# Fitting a nanobody to a MarR family regulator

The surface this nanobody covers is largely helical, with hydrophobic side chains lying among acidic and basic ones. It belongs to the target, a MarR family transcriptional regulator from Flammeovirgaceae. Every structure and binding outcome here is a computed prediction, with no affinity measurement behind it.

Target sequence: MEIEKLLFEVIDFISKSTKENKESVLSEDEFSKLTINQYYYLDLIDRLGKPTFTELAEVLQITKPSVSAIVNKLVDKGYIIKVQSEDDQRSYNLHVTDKGKTIIEAENKIYRAFALHIRNTLNENELTNFSIILEKILKNLPR

Starting nanobody: DVQLQASGGGSVQAGGSLRLSCVASQNISENAVLGWYRQVPGSQRERVALIFRDVTLYAGSVEGRFTISRDNAKNSIYLQMNNLKPEDSAVYYCRAKGSGEYWGQGTQVTVSS

Co-folded model of the target and the binder:
Amino acid sequence: MEIEKLLFEVIDFISKSTKENKESVLSEDEFSKLTINQYYYLDLIDRLGKPTFTELAEVLQITKPSVSAIVNKLVDKGYIIKVQSEDDQRSYNLHVTDKGKTIIEAENKIYRAFALHIRNTLNENELTNFSIILEKILKNLPR
Amino acid sequence: DVQLQASGGGSVQAGGSLRLSCVASQNISENAVLGWYRQVPGSQRERVALIFRDVTLYAGSVEGRFTISRDNAKNSIYLQMNNLKPEDSAVYYCRAKGSGEYWGQGTQVTVSS
Repeated sequence: MEIEKLLFEVIDFISKSTKENKESVLSEDEFSKLTINQYYYLDLIDRLGKPTFTELAEVLQITKPSVSAIVNKLVDKGYIIKVQSEDDQRSYNLHVTDKGKTIIEAENKIYRAFALHIRNTLNENELTNFSIILEKILKNLPR
Repeated sequence: DVQLQASGGGSVQAGGSLRLSCVASQNISENAVLGWYRQVPGSQRERVALIFRDVTLYAGSVEGRFTISRDNAKNSIYLQMNNLKPEDSAVYYCRAKGSGEYWGQGTQVTVSS
């Protein structure tokens, strides 16, 4: 079977599984209105671990007003709260709420389930080789 | 699973330098947030330095004195600590956060006055 066809089948499976999982979590209209860019910001804030506005702007290499605009929309939707910084009363740390973590978890659940399936399908040598191959491919992907 | 092994801690006099190393068991994704945290007994871990791709962030208390870096070929993260002060004494932990979260075991840094 050609590599292009194999890749299509895997990507198609993951895409369909992701859509179904989001539909099972999206009992409220607000989940369906989150843009891909807003999701990226939400996920990055979680990874950074309660960054300030300035820190997030620096990491994303965009202006503070641009960060503020997106963060405030996430706050309005209940995905992020601002918590006043201990070090500077005019500064806020950005905390991901339980609602926000639910959306992040829903997305990640499919990839973890697929990774578990791979680990259960491949023997140790095959898994090692697969990991090396994937790392080689990822190293050479455009940003 | 990614395993992180931290090393390079030790005892130094105030004003001295140390270099911490953290070696990952696998290649570290460009999309992972990598960092160093520190903790004294009875306190929460505090963020010291982060690196995401080419961008670095530092706690105010260490800015200008500490430098975080990564070497992808060695699957390693480093923390160069210069002009150390007694308040820098702590257990230092490396962290990698991508789809999963992984911590090193910690390495003790002790700075005597």

Numbering runs sequentially along each chain and follows no antibody scheme. Substitutions are always in the binder, whose variable loops are CDR1, CDR2 and CDR3. Each mutant is built from and compared with the working design, the best so far.

## Mutant 1

Q: In CDR2, Leu50 grazes target Leu48, and Leu57 rests against target Glu55, Glu58 and Val59. Gly98 in CDR3 brushes target Arg47. What follows from Leu50 to Pro, Leu57 to Ala and Gly98 to Lys?

A: Predicted binding is much weaker, and no reliable pose emerges. Proline may distort the backbone, alanine offers less hydrophobic surface, and lysine could repel the arginine, but these effects cannot be separated.

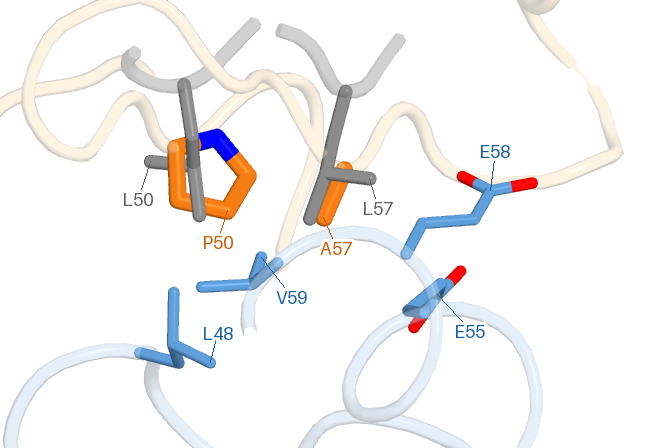
Leu57 to Ala and Leu50 to Pro near target Leu48, Glu55, Glu58 and Val59, with old side chains gray, new ones orange and target residues blue. Each close-up shows one of several predicted models, with close polar atoms joined by dashes; the discussion ignores those that don't recur across predictions.

## Mutant 2

Q: Asn31 in CDR1 makes a backbone hydrogen bond to target Arg47, Leu50 grazes target Leu48, and Phe52 in CDR2 lies against target Leu44 and Val59. How do Asn31 to Tyr, Leu50 to Met and Phe52 to Glu fare?

A: The mutant is predicted to bind far more weakly, and its placement is uncertain. A carboxylate facing two hydrophobic side chains is a plausible cause, though the other substitutions may contribute.

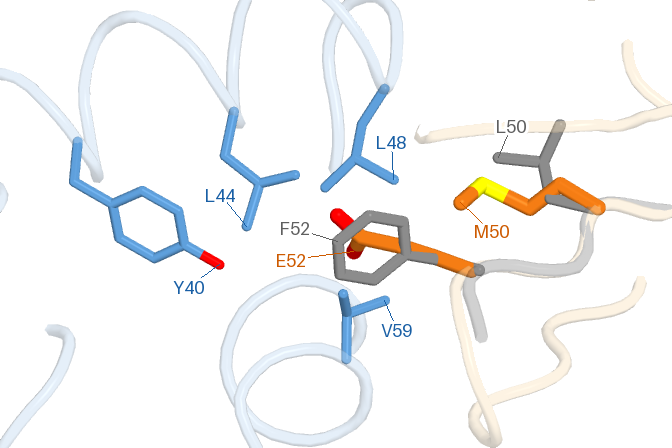
Phe52 to Glu and Leu50 to Met, overlaid on the earlier pose, with target Tyr40, Leu44, Leu48 and Val59.

## Mutant 3

Q: Val55 in CDR2 touches target Glu58 and Val59. What does Val55 to Thr do?

A: Predicted binding hardly changes, and valine stays. The pose differs, however, with threonine against target Arg112 and Leu116, so this says little about how it suits the original site.

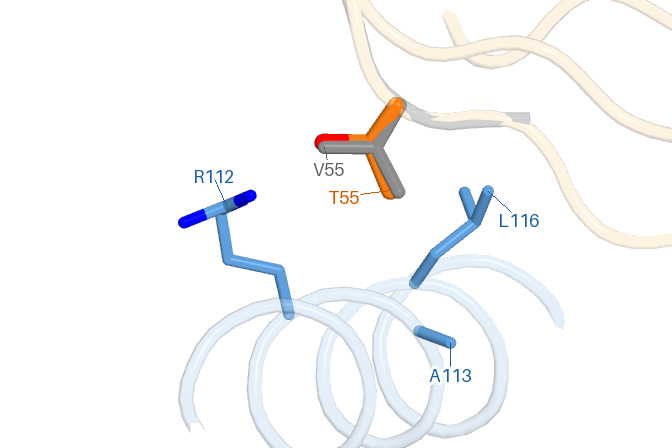
Val55 to Thr, with the old binder overlaid on the new pose, near target Arg112, Ala113 and Leu116.

## Mutant 4

Q: Asp54 in CDR2 forms a salt bridge with target Arg143. Val55 and Leu57 share target Glu58 and Val59, and Leu57 also meets target Glu55. What comes of Asp54 to Tyr, Val55 to Lys and Leu57 to Val?

A: Predicted binding is weaker, with no dependable pose. Valine may be too short to replace leucine, and any attraction between lysine and the target's glutamates apparently fails to compensate.

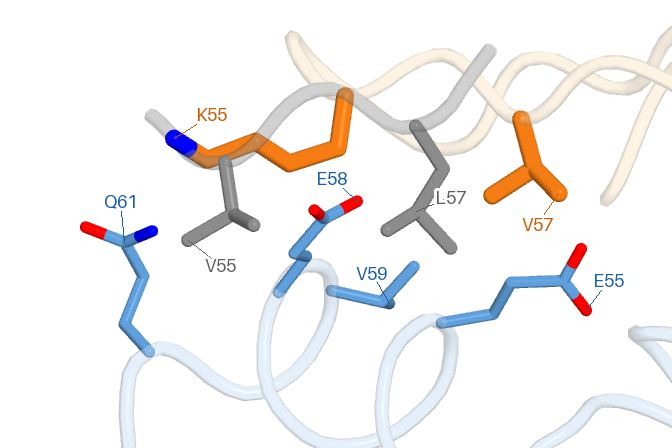
Leu57 to Val and Val55 to Lys beside target Glu55, Glu58, Val59 and Gln61.

## Mutant 5

Q: Lys97 in CDR3 makes a salt bridge with target Asp46 and lies along target Arg47. What is the effect of Lys97 to Tyr?

A: Predicted binding is stronger, and this becomes the working design. Tyrosine hydrogen-bonds to Asp46 and keeps the contact with Arg47. It probably serves both neighbours well, giving the aspartate a donor and the arginine a broad ring without a repelling positive charge.

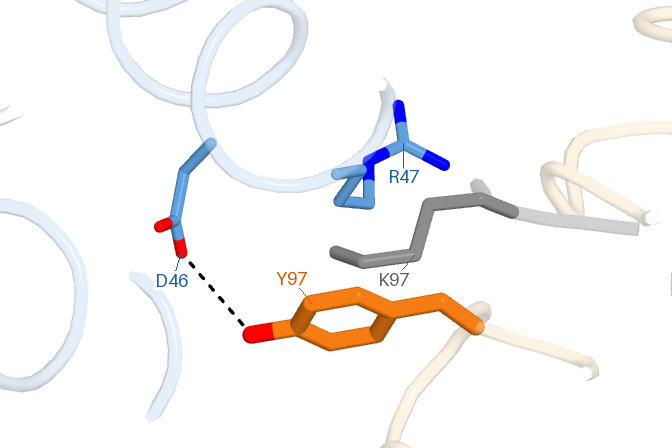
Lys97 to Tyr beside target Asp46 and Arg47.

## Mutant 6

Q: Leu50 now rests on target Leu48, Leu57 on target Glu55, Glu58 and Val59, and Tyr97 engages target Asp46 and Arg47. What about Leu50 to Phe, Leu57 to Tyr and Tyr97 to Asn?

A: Predicted binding weakens, and the binder cannot be placed with confidence. The two rings may fit poorly where leucines sat, while asparagine lacks tyrosine's reach and surface.

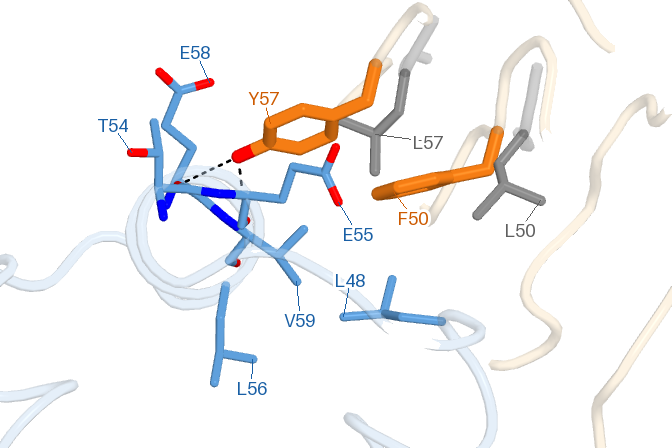
Leu57 to Tyr and Leu50 to Phe near target Leu48, Glu55, Glu58 and Val59.

## Mutant 7

Q: Glu30 in CDR1 has no steady partner, while Leu50 and Phe52 cover target Leu48, Leu44 and Val59. How do Glu30 to Gln, Leu50 to Ile and Phe52 to Lys compare?

A: Much weaker binding is predicted, without a trustworthy pose. Charges of both signs at position 52 have now accompanied large losses, suggesting that this patch prefers a nonpolar partner. Both mutants also alter Leu50, so doubt remains.

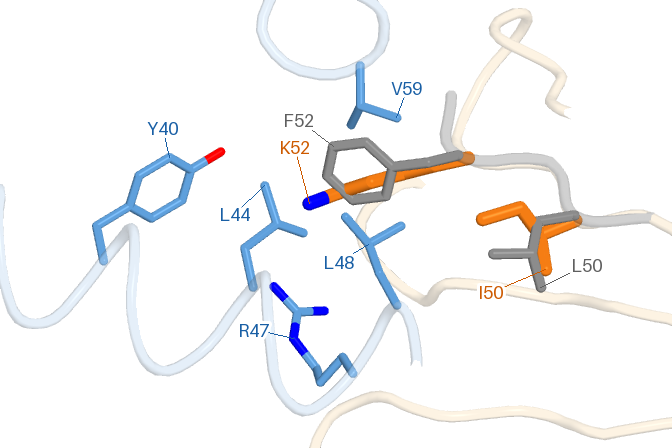
Phe52 to Lys and Leu50 to Ile, overlaid on the earlier pose, with target Leu44, Leu48 and Val59.

## Mutant 8

Q: Leu50 touches target Leu48, Leu57 meets target Glu55, Glu58 and Val59, and Gly98 skims target Arg47. What results from Leu50 to Val, Leu57 to Lys and Gly98 to Asn?

A: Predicted binding is far weaker, and the pose is unresolved. Lysine looks complementary to the glutamates, but leucine may be using their nonpolar stems along with Val59. Shortening Leu50 could also cost contact.

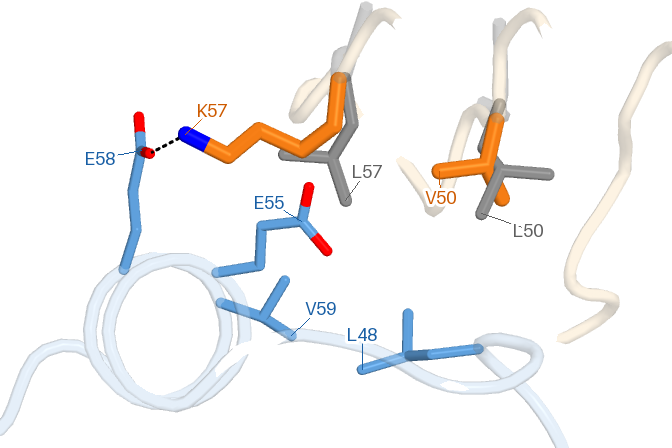
Leu57 to Lys and Leu50 to Val near target Leu48, Glu55, Glu58 and Val59.

## Mutant 9

Q: Leu57 sits against target Glu55, Glu58 and Val59. What happens with Leu57 to Phe alone?

A: The prediction is weaker binding, with no clear pose. Here the loss belongs to one position. Since phenylalanine is also hydrophobic, leucine's size and branched shape probably matter.

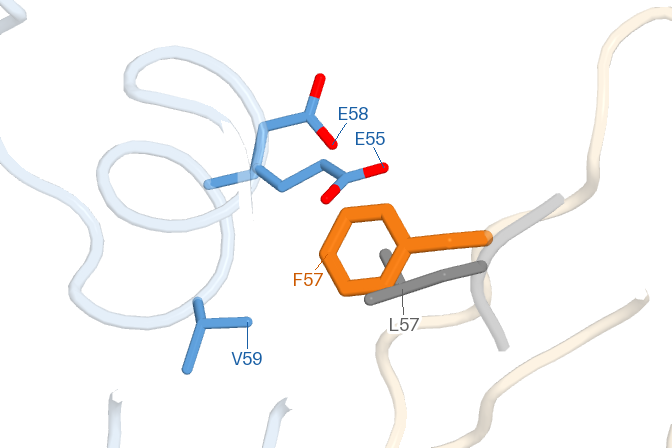
Leu57 to Phe with target Glu55, Glu58 and Val59.

## Mutant 10

Q: Val55 touches target Glu58, Val59 and Gln61. In CDR3, Gly98 and Ser99 only brush target Arg47 and Arg112, respectively. What do Val55 to Thr, Gly98 to Leu and Ser99 to Ile bring?

A: Stronger binding is predicted, and all three enter the working design. Thr55 keeps Glu58 and Val59, and Leu98 settles against Arg47. Ile99 meets target Asn108 and Tyr111 and makes a backbone hydrogen bond to Arg112. The larger CDR3 side chains likely bury more surface, although neither is tested alone.

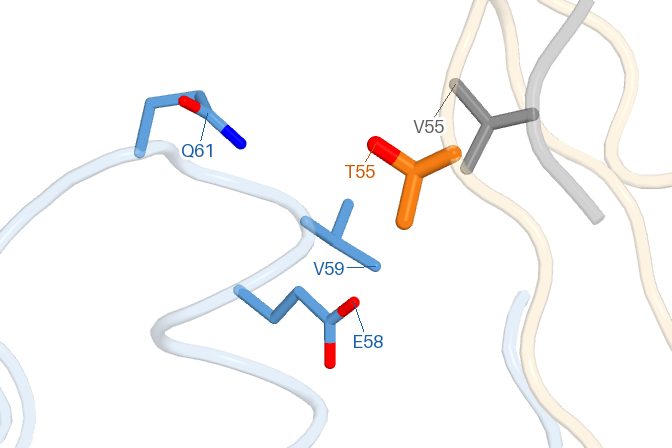
Val55 to Thr beside target Glu58, Val59 and Gln61.

## Mutant 11

Q: Glu30 in CDR1 and Gly100 in CDR3 lack steady partners, and Thr56 in CDR2 grazes target Glu58. Where do Glu30 to Ile, Thr56 to Pro and Gly100 to Asp lead?

A: Predicted binding is stronger, so the working design takes all three. Asp100 forms a salt bridge with target Arg112, Ile30 skims target Arg143, and Pro56 makes no lasting contact. Binder Tyr97 loses its packing against target Asp46 but keeps the hydrogen bond. The new charge pair is a likely contributor, though its share is unknown.

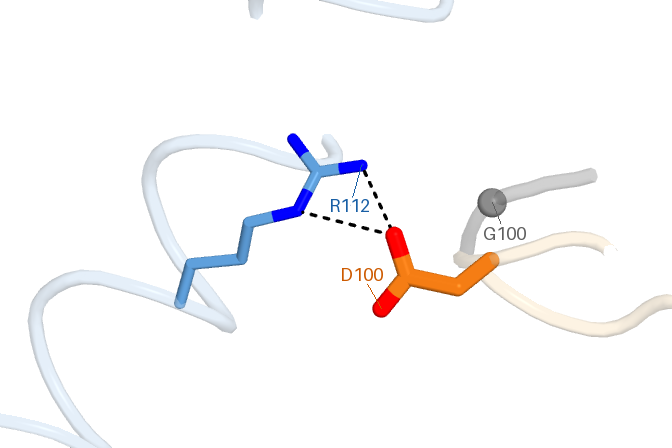
Gly100 to Asp with target Arg112.

## Mutant 12

Q: Arg95 in CDR3 hydrogen-bonds to the backbone of target Arg47, and Tyr97 engages target Asp46 and Arg47. Ile99 covers target Asn108, Tyr111 and Arg112, with a backbone hydrogen bond now to Asn108. What follows Arg95 to Leu, Tyr97 to Phe and Ile99 to Thr?

A: Predicted binding becomes weaker. Leu95 has no steady partner, Thr99 touches only Asn108, and binder Leu98 slips off Arg47. Phe97 stays against Arg47 and gains a backbone hydrogen bond there, but has no hydroxyl for Asp46. Lost side-chain hydrogen bonds and thinner packing probably add up.

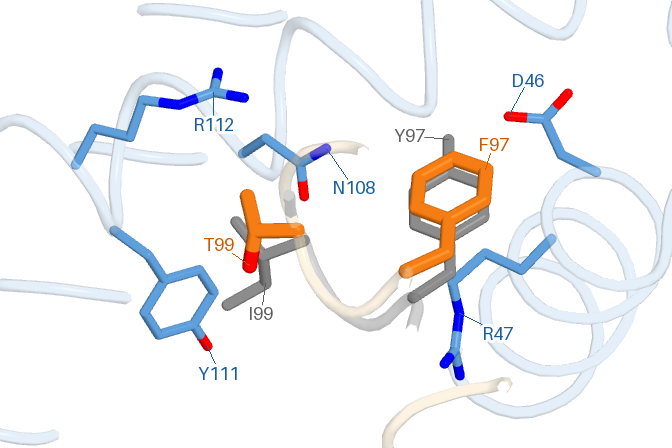
Ile99 to Thr and Tyr97 to Phe with target Asp46, Arg47, Asn108, Tyr111 and Arg112.

## Mutant 13

Q: Asp54 pairs with target Arg143. Does Asp54 to Glu make a difference?

A: Predicted binding is about the same, and aspartate remains. Glu54 makes no steady contact, so the salt bridge seems to contribute little.

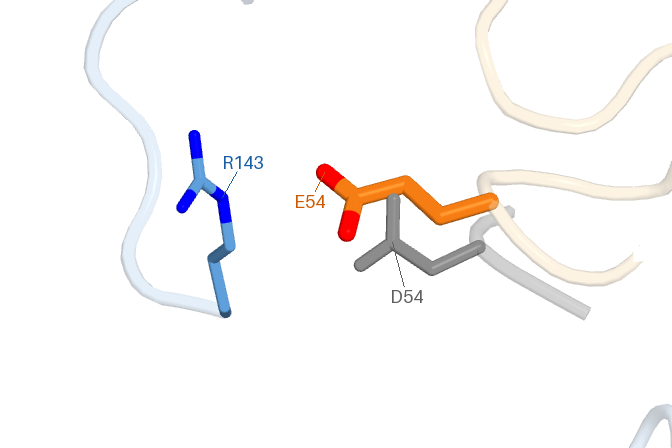
Asp54 to Glu with target Arg143.

## Mutant 14

Q: Leu57 lies against target Glu55, Glu58 and Val59, Arg95 bonds to the backbone of target Arg47, and Ile99 spans target Asn108, Tyr111 and Arg112. How do Leu57 to His, Arg95 to Lys and Ile99 to Val fare?

A: Binding is predicted to be much weaker. His57 hydrogen-bonds to both glutamates but leaves Val59. Lys95 only grazes Arg47, Val99 retains just Asn108, and binder Leu98 loses its hold on Arg47. The new polar bonds apparently cannot repay what the three substitutions give up.

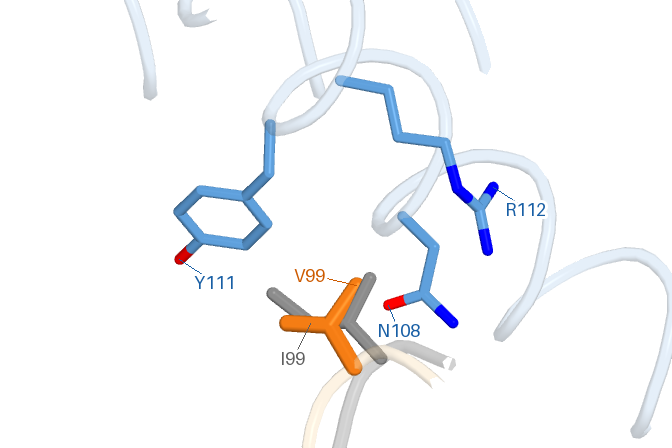
Ile99 to Val near target Asn108, Tyr111 and Arg112.

## Mutant 15

Q: Asn27 in CDR1 hydrogen-bonds to target Glu135, Phe52 covers target Leu44 and Val59, and Tyr97 engages target Asp46 and Arg47. What comes of Asn27 to Arg, Phe52 to Val and Tyr97 to Ile?

A: Weaker binding is predicted. Arg27 touches Glu135 without a salt bridge, Val52 reaches only Val59, and Ile97 only Arg47. Binder Arg53 comes close to the like charge of target Arg143, while binder Leu98 loses its packing and Ile99 its hydrogen bond. The smaller replacements probably cannot span two partners as the rings do.

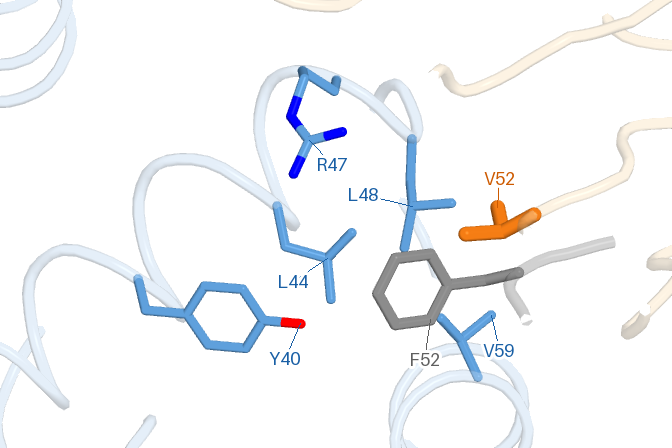
Phe52 to Val with target Tyr40, Leu44, Leu48 and Val59.

## Mutant 16

Q: Arg95, Tyr97 and Leu98 all contact target Arg47, and Tyr97 also bonds to target Asp46. What do Arg95 to Gln, Tyr97 to Glu and Leu98 to Ser do?

A: Predicted binding falls sharply. Gln95 finds no steady partner and Ser98 hardly reaches Arg47. Glu97 still lies against Arg47 but brings negative charge near Asp46. Repulsion probably compounds the lost contacts.

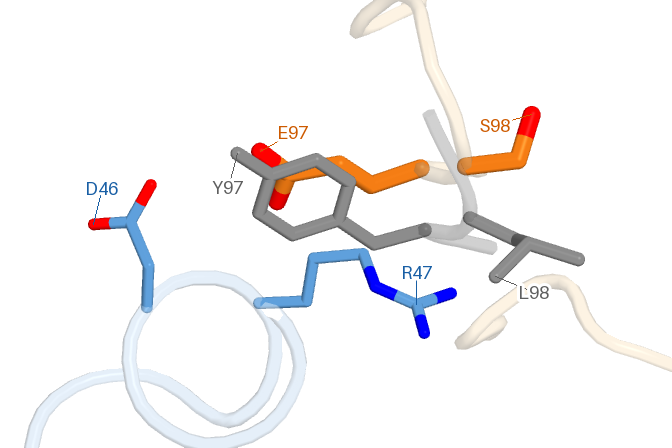
Tyr97 to Glu and Leu98 to Ser beside target Asp46 and Arg47.

## Mutant 17

Q: Ala32 in CDR1 lightly touches target Arg47. What is the result of Ala32 to Tyr?

A: Predicted binding holds roughly level, and alanine stays. The ring also only skims Arg47. Binder Tyr97 gains a backbone hydrogen bond to that arginine while Leu98 loses its packing there, changes that may cancel.

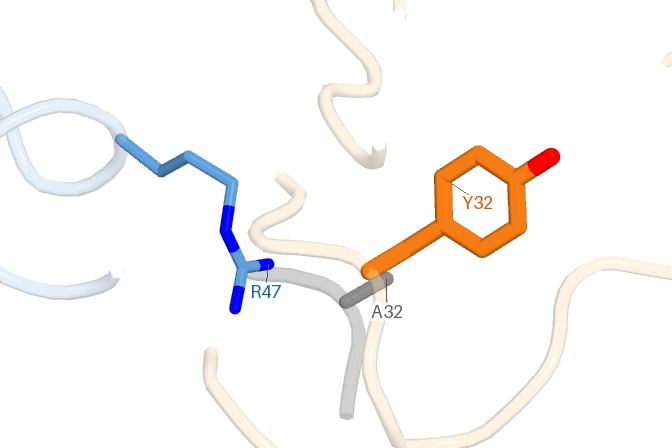
Ala32 to Tyr near target Arg47.

## Mutant 18

Q: Thr55 rests against target Glu58 and Val59. How does Thr55 to Gln compare?

A: There is little change in predicted binding, so threonine is kept. Glutamine retains Val59 and trades Glu58 for packing and a hydrogen bond with target Gln61, apparently an even exchange.

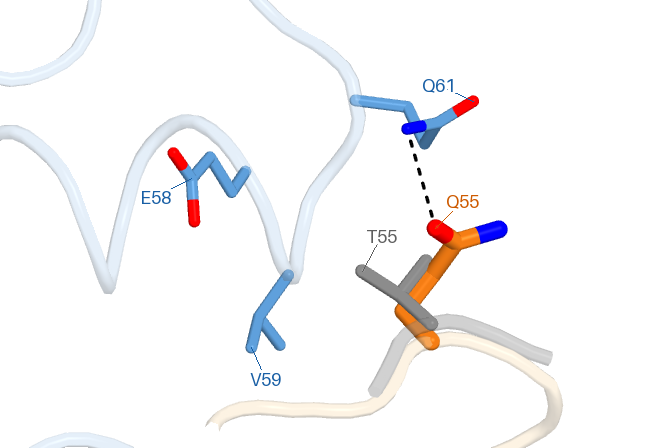
Thr55 to Gln beside target Glu58, Val59 and Gln61.

## The resulting design

The best design is mutant 11, which carries Glu30 to Ile, Val55 to Thr, Thr56 to Pro, Lys97 to Tyr, Gly98 to Leu, Ser99 to Ile and Gly100 to Asp. Its predicted binding is much stronger than the starting nanobody's, and its modelled interface is moderately confident.

Final sequence: DVQLQASGGGSVQAGGSLRLSCVASQNISINAVLGWYRQVPGSQRERVALIFRDTPLYAGSVEGRFTISRDNAKNSIYLQMNNLKPEDSAVYYCRAYLIDEYWGQGTQVTVSS

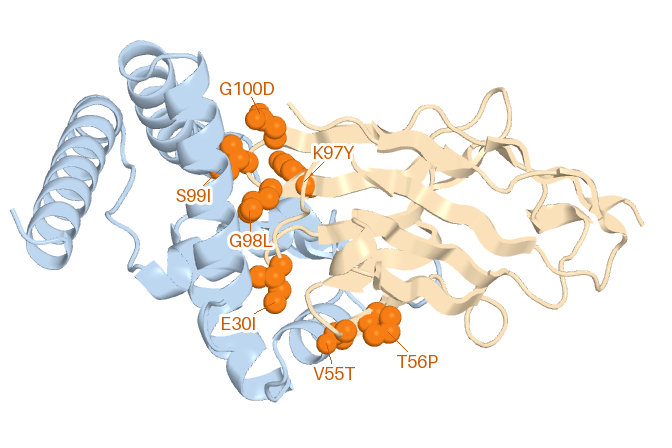
The final complex, with the target pale blue, the binder pale orange and side chains that differ from the start as orange spheres.

## What this target wants

The predictions favor a binder that surrounds target Arg47. Binder Asn31 and Arg95 supply hydrogen bonds, Val33 and Leu98 supply nonpolar contact, and Tyr97 lies alongside while bonding to target Asp46. Further along CDR3, they favor a bulky hydrophobic residue such as Ile99 against target Asn108, Tyr111 and Arg112, and an acidic Asp100 to pair with Arg112.

Over target Leu44, Leu48 and Val59, they favor keeping binder Leu50, Phe52 and Leu57. The binder's framework Arg47 forms a salt bridge with target Glu55 but is never varied. Binder positions 32, 54 and 55 tolerate the single substitutions tried.

The predictions argue against a charge at binder position 52, a replacement for Leu57, an acid beside target Asp46, and shorter side chains at binder positions 95 and 97 to 99. Most of this evidence comes from combined substitutions, so the firmest single-residue preferences are tyrosine over lysine at 97 and leucine over phenylalanine at 57.